Scientist: The target is a bacterial phage tail protein: MAAKNETLINGVQLTASAVALYTSPVNGAGTRVVAFTATNSSAGTETYTLHVVPSGGSADSTNVLVKAKSLITNEDDEPVAIINHLIPPGGTISVLASTTLTIAVRASGIEFT

The starting nanobody, numbered sequentially along its chain, is: QVQLQESGGGLVQAGGSLTLSCAVSGLTSSDALIGWFRQAPGKEREFVAAIEWEDGYTYYTDSVKGRFTISRDNAKNTVFLQMNSLKPEDTAVYYCAAKEPFDYESIEPPEEYDYWGQGTQVTVSS

Backbone model:
Amino acid sequence: MAAKNETLINGVQLTASAVALYTSPVNGAGTRVVAFTATNSSAGTETYTLHVVPSGGSADSTNVLVKAKSLITNEDDEPVAIINHLIPPGGTISVLASTTLTIAVRASGIEFT
Amino acid sequence: QVQLQESGGGLVQAGGSLTLSCAVSGLTSSDALIGWFRQAPGKEREFVAAIEWEDGYTYYTDSVKGRFTISRDNAKNTVFLQMNSLKPEDTAVYYCAAKEPFDYESIEPPEEYDYWGQGTQVTVSS
């Protein structure tokens, strides 16, 4: 089993739909999230919602880790709920914002193979 | 089955306001999502706003945030889109749509919504 430091999400602005921003490799042994940052650089207060979705699943209320957490202008957040979380092979990190293109996210971690 | 009927469209001057209504019937689940979409001539149908039926969480496209407000009155089974500070670029047919049950991937893409109203025209003159 090998471990590789990896940028899991290389900086993106969110949409209002939870899209899979990272998928743990299906042929690997899973991914540990080491760091995650959400930042609101827009002019108004916005929220973000964070899911860790199992392989083959959908982002829903059973897999939400952060629900509609408010960020004011220029506020960042490092949600403890995802730090050290294991993303199973084929699982995803899926994130949305209350308004499109207002919150940026970035994540780093360790992929196991 | 789920039925949706829009009303409140019309002609308005730039800077003006309109309120669209969507009458909702036939919902069988509390985890429904009601959305507004718009389609300008020659353009694809685009997401405007959505609201979770039970919990009231709202979502917006960035071009309408601060000007449009989606809300609901569950006692009357009605969803509203309050449109303020209207611009000529807001001219479109506005559609109410529903998904039940919804998931969080289904908020913006129009192809994820199962039920659609007939549409109501909004025209903003300069």

Where do they meet?

Colleague: The site spans target loops around Ala16, Ala59 and Ser98, and strands carrying Leu96 and Lys67. The binder covers it with CDR3, CDR2 and nearby framework. All structures and outcomes here are computed, not measured. Each design is compared with the reference, the best so far.

Scientist: What happens with Asp103Glu and Glu108Arg, both in CDR3?

Colleague: Computed binding goes down sharply, with no reliable pose. Asp103 only grazes the target, but Glu108 hydrogen-bonds to the backbone of target Ala16. A long, positive arginine may not fit there, though either mutation could be responsible.

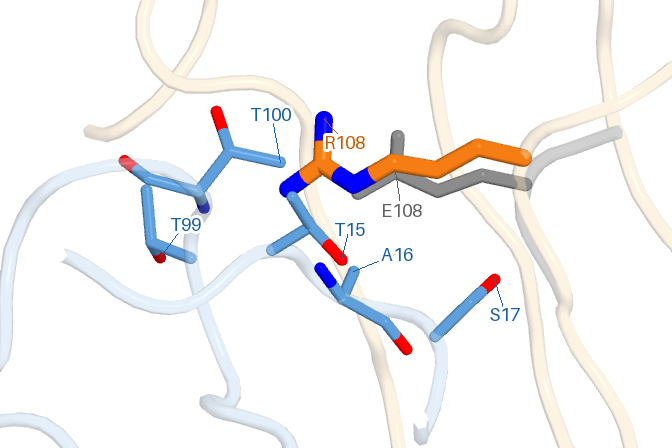
Glu108Arg, laid onto the earlier design's pose near target Ala16 and Ser17, with the old side chain gray, the new orange and target residues blue. These views use one predicted model apiece and draw its polar contacts as dashes; the text counts only contacts that most of the models share.

Scientist: And Glu112Lys, further along CDR3?

Colleague: Computed binding goes up, and this becomes the reference. Neither side chain keeps steady contact with the target, so contacts don't explain the gain.

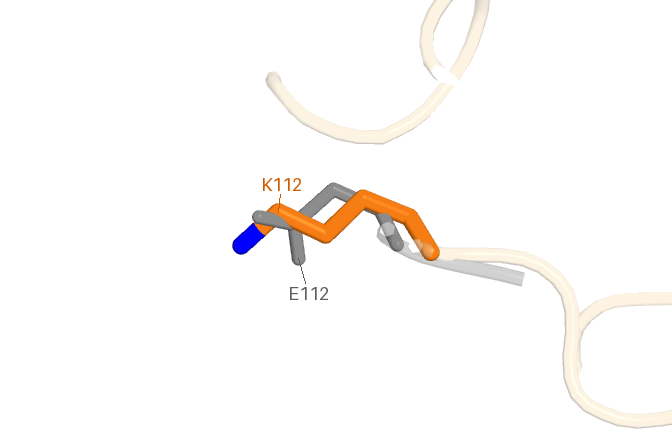
Glu112Lys, with no target residue close enough to draw.

Scientist: What about Asp103Val with Pro109Asp, in the same loop?

Colleague: The pair sends computed binding up, and both carry forward. Val103 rests against target Ser58, where aspartate merely brushed neighbouring Ala59. Position 109 skims target Ser17 either way. The added packing may help, but the mutations aren't separated.

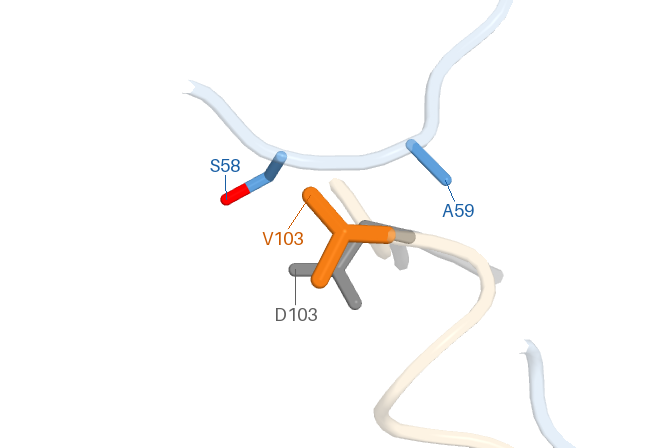
Asp103Val beside target Ser58 and Ala59.

Scientist: How does Ile107Leu in CDR3 fare?

Colleague: Computed binding goes far down. Like isoleucine, leucine lies against target Ala16 and bonds through its backbone to Ser17. Binder Glu108 trades a hydrogen bond to target Thr100 for one to Ser17. These shifts hardly explain the loss; isoleucine's branching near the backbone may help shape the loop.

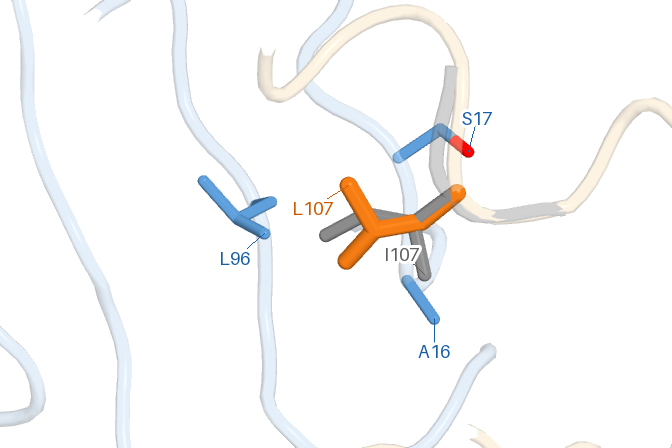
Ile107Leu near target Ala16, Ser17 and Leu96.

Scientist: Thr58Ile in CDR2, together with Glu105Leu in CDR3?

Colleague: Down goes computed binding, by a lot, and the pose is uncertain. Thr58 is marginal to the interface, while Glu105 lies across target Ala18, Ser58 and Ala59, hydrogen-bonding to Ala59's backbone. Leucine's side chain cannot make that bond, which makes it the likelier cause.

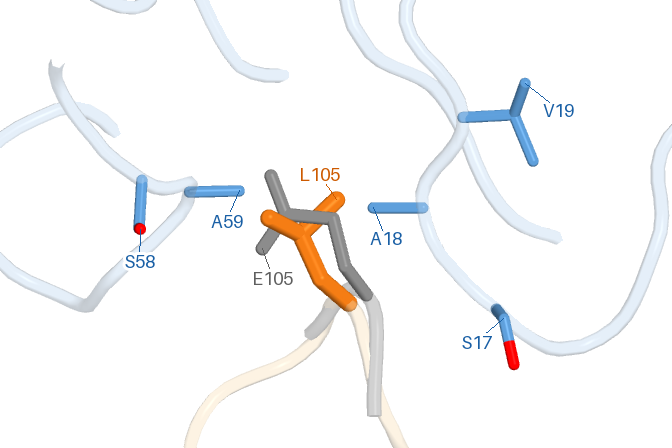
Glu105Leu near target Ala18, Ser58 and Ala59.

Scientist: Suppose we take Tyr57Ile in CDR2 and Ser106Asp in CDR3.

Colleague: Computed binding holds about level, so the reference stays. Isoleucine covers target Lys67 and Ala68 as tyrosine does, and position 106 remains peripheral. Binder Asp55 gains a salt bridge to Lys67, while Ile107 loses its backbone bond to target Ser17. The ring at 57 seems replaceable, unless opposing effects cancel.

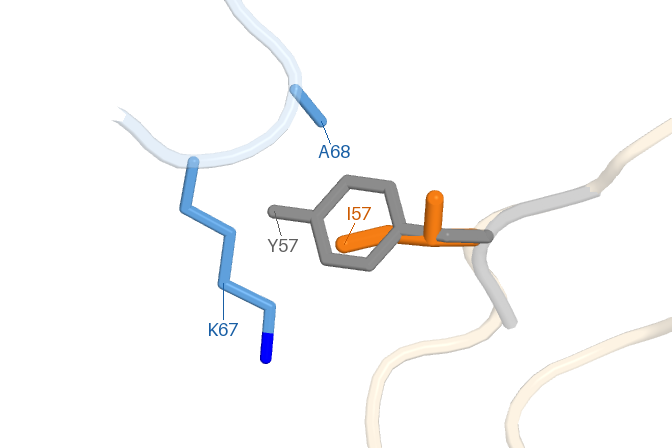
Tyr57Ile beside target Lys67 and Ala68.

Scientist: What does Ile107His do?

Colleague: It takes computed binding steeply down, leaving no dependable pose. A flat, polar ring is probably a poor substitute for isoleucine against the methyl group of target Ala16.

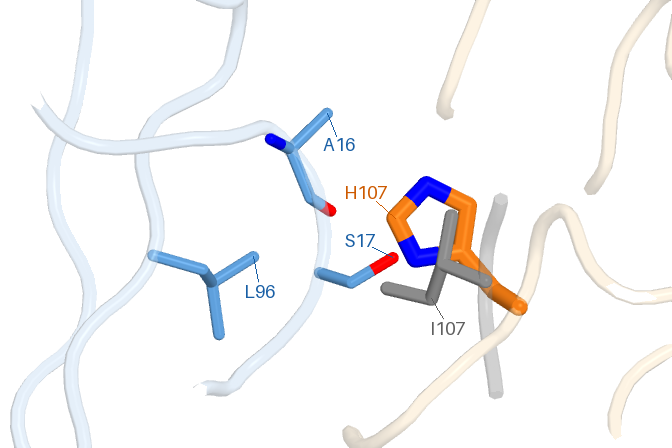
Ile107His near target Ala16, Ser17 and Leu96.

Scientist: And Phe102Trp with Glu108Asp, both in CDR3?

Colleague: Computed binding goes up, giving a new reference. Neither ring at 102 steadily touches the target. Asp108 keeps glutamate's contacts with target Ala16 and Ser17, but swaps a hydrogen bond to Thr100 for another to Ser17. Binder Phe47 now meets target Ala16, and Tyr104 meets target Thr49. The shorter acid may seat the loop more closely, though tryptophan could contribute.

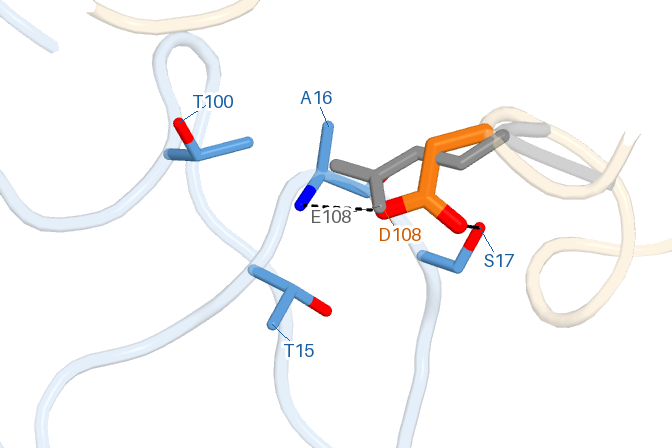
Glu108Asp among target Ala16, Ser17 and Thr100.

Scientist: How about Tyr59Asn in CDR2 with Asp109Ser in CDR3?

Colleague: Computed binding goes down heavily, and no pose is trustworthy. Tyr59 covers target Leu96 and Ser98, whereas Asp109 only skims target Ser17. Losing the ring is the stronger suspect.

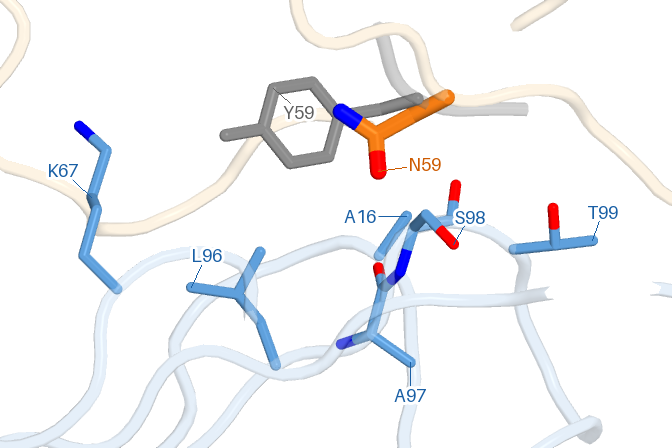
Tyr59Asn near target Leu96 and Ser98.

Scientist: What comes of Ile107Tyr?

Colleague: Computed binding goes a long way down. Tyrosine still touches target Ala16 and adds hydrogen bonds to the backbone of Ala97, Ser98 and Thr99. But binder Tyr60 and Asp62 lose their backbone bonds to target Thr100, and Phe47 leaves Ala16. The larger side chain may displace the framework.

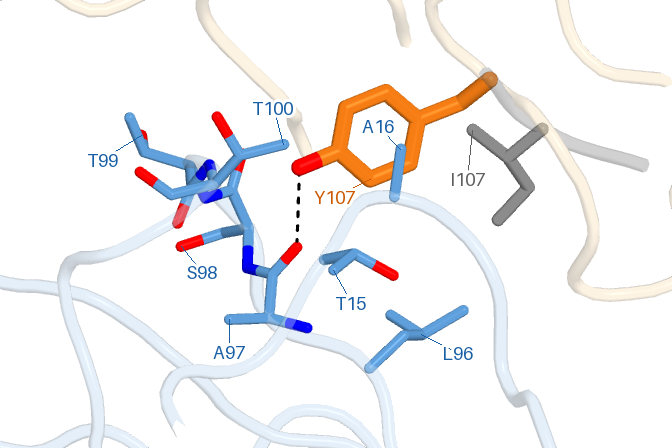
Ile107Tyr near target Ala16 and Ala97 through Thr100.

Scientist: And Tyr59Phe?

Colleague: Here computed binding goes down sharply. Phenylalanine covers target Leu96 and Ser98 just as tyrosine does. Only the hydroxyl is missing, so it appears to matter, but the contacts don't show why.

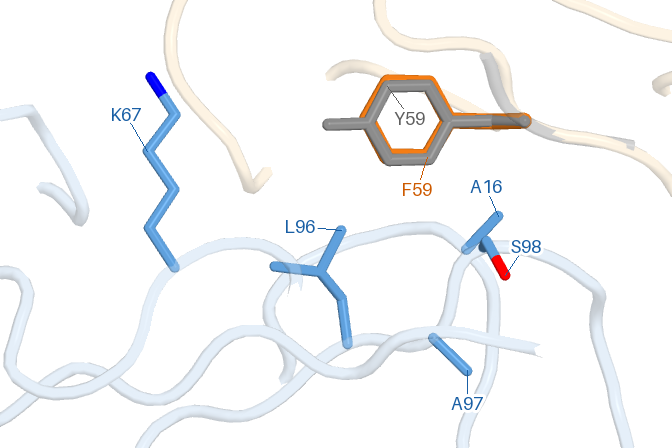
Tyr59Phe beside target Leu96 and Ser98.

Scientist: What about Tyr59Arg?

Colleague: That drives computed binding far down. Arginine still reaches target Leu96 and Ser98, but binder Asp62, Lys65 and Glu105 lose hydrogen bonds to target Thr100, Thr99 and Ser17, respectively. Gains elsewhere don't compensate. A flexible, charged chain may support the interface less well than tyrosine.

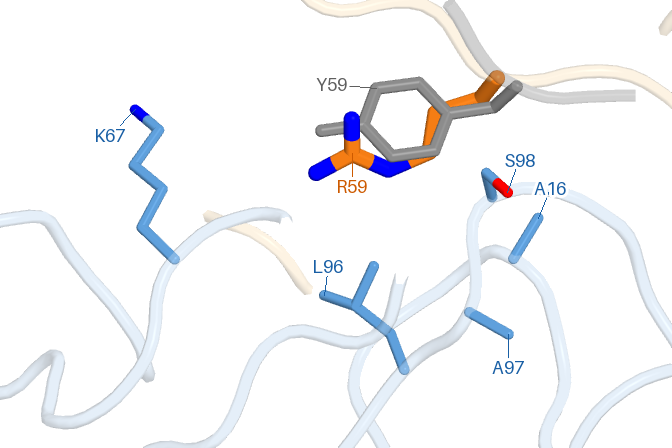
Tyr59Arg near target Leu96 and Ser98.

Scientist: And Tyr57Arg, nearby in CDR2?

Colleague: Computed binding goes down. Tyrosine lies against target Lys67 and Ala68; arginine keeps the Ala68 contact but brings positive charge beside the lysine. Binder Glu52 also loses its salt bridge to Lys67. Repulsion would explain why arginine costs something where neutral isoleucine seems tolerated.

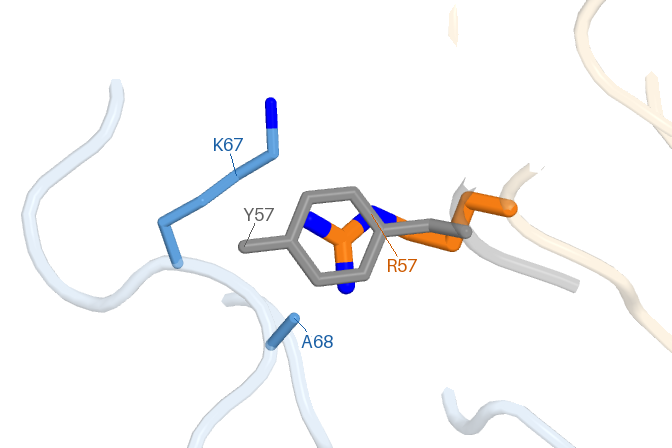
Tyr57Arg beside target Lys67 and Ala68.

Scientist: What if we reverse an earlier mutation, with Asp108Glu?

Colleague: Computed binding goes down with it. Glutamate reaches target Thr100 again, giving up a bond to Ser17. Binder Phe47, Tyr59 and Asp62 lose contacts with target Ala16, Ser98 and Thr100, respectively. Since Trp102 stays, this isolates a predicted benefit of the shorter acid.

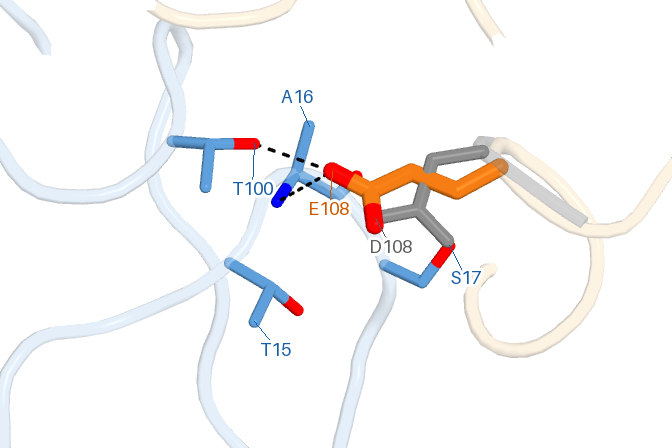
Asp108Glu among target Ala16, Ser17 and Thr100.

Scientist: And Tyr59Asn by itself?

Colleague: Computed binding goes down drastically, without a settled pose. This mutation is therefore enough for a large loss, even with Asp109 intact. Small, polar asparagine probably leaves target Leu96 poorly covered.

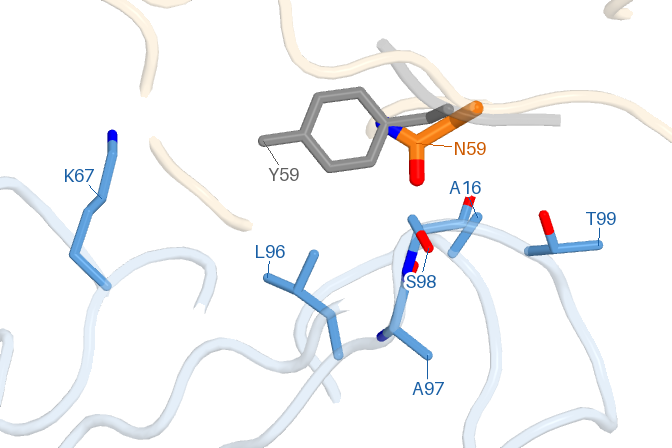
Tyr59Asn alone, near target Leu96 and Ser98.

Scientist: How does Ser106Thr in CDR3 do?

Colleague: It moves computed binding up and becomes the reference. Both residues just graze target Ser17, so contacts offer no explanation. Threonine's branching might steady the loop.

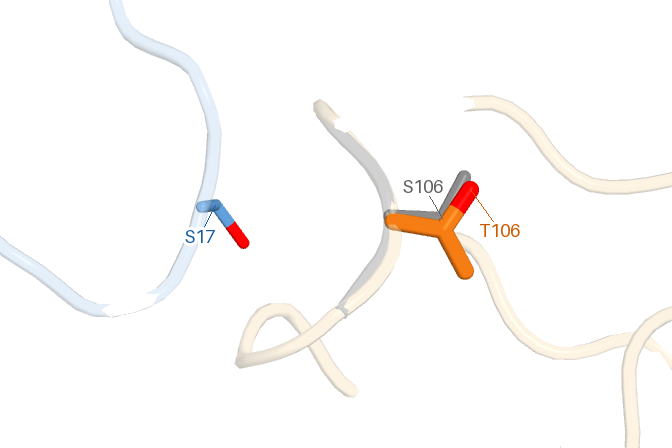
Ser106Thr beside target Ser17.

Scientist: Tyr59Trp combined with Glu105Gln?

Colleague: Together they bring computed binding down. Tryptophan retains tyrosine's contacts and also reaches target Ala16. Glutamine keeps the hydrogen bond to target Ala59 but leaves Ala18. Binder Glu52 and Tyr104 both lose their polar links to target Lys67, which may outweigh new framework bonds to target Thr100. Either mutation could be the cause.

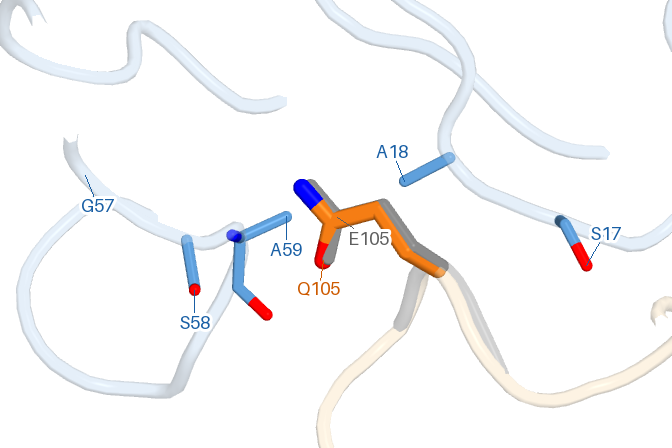
Glu105Gln near target Ala18, Ser58 and Ala59.

Scientist: And Glu105Gly?

Colleague: Computed binding goes down steeply. Glutamate's packing and hydrogen bonds give way to glancing contacts. Binder Val103 leaves target Ser58, and Tyr104 loses its backbone bond to target Ala18. Glycine probably removes an anchor and loosens the loop.

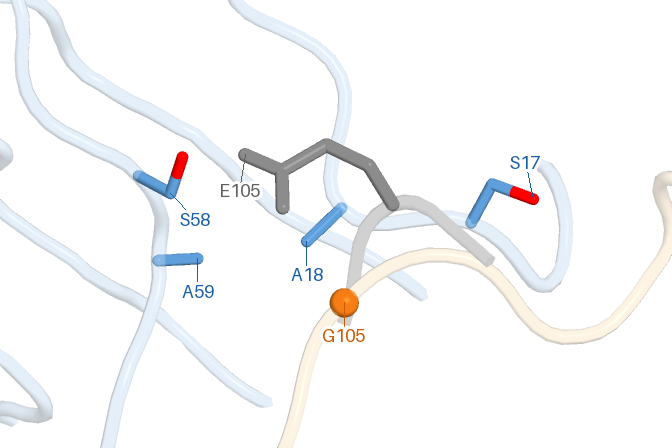
Glu105Gly near target Ser17, Ala18, Ser58 and Ala59.

Scientist: Which design comes out best overall?

Colleague: The one carrying Phe102Trp, Asp103Val, Ser106Thr, Glu108Asp, Pro109Asp and Glu112Lys, all in CDR3. Its computed binding is far above the start's, with a confidently predicted interface. Its sequence is: QVQLQESGGGLVQAGGSLTLSCAVSGLTSSDALIGWFRQAPGKEREFVAAIEWEDGYTYYTDSVKGRFTISRDNAKNTVFLQMNSLKPEDTAVYYCAAKEPWVYETIDDPEKYDYWGQGTQVTVSS

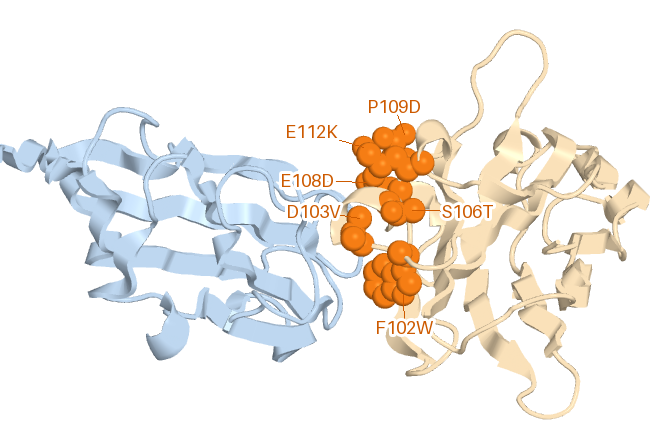
The final complex, with the target pale blue, the binder pale orange and side chains that differ from the start as orange spheres.

Scientist: So what does this target want from a binder?

Colleague: The predictions favor a CDR3 that grips the target's loop backbones: Glu105 bonding to Ala59, Ile107 against Ala16, and a short acid, Asp108, at Ala16 and Ser17. In CDR2 they favor Tyr59, hydroxyl included, over target Leu96, and an uncharged side chain at 57. Threonine is preferred to serine at 106, and lysine to glutamate at 112, for reasons the contacts leave open.

Other binder residues carry the interface but are never varied. Tyr104 lies against target His51 and Leu96, Glu52 pairs with target Lys67, and framework Tyr60, Asp62 and Lys65 hold the target's Ser98 to Thr100 loop.

The predictions argue against positive charge beside target Lys67, removing the side chain at 105, and replacing Tyr59 or Ile107, even with close relatives.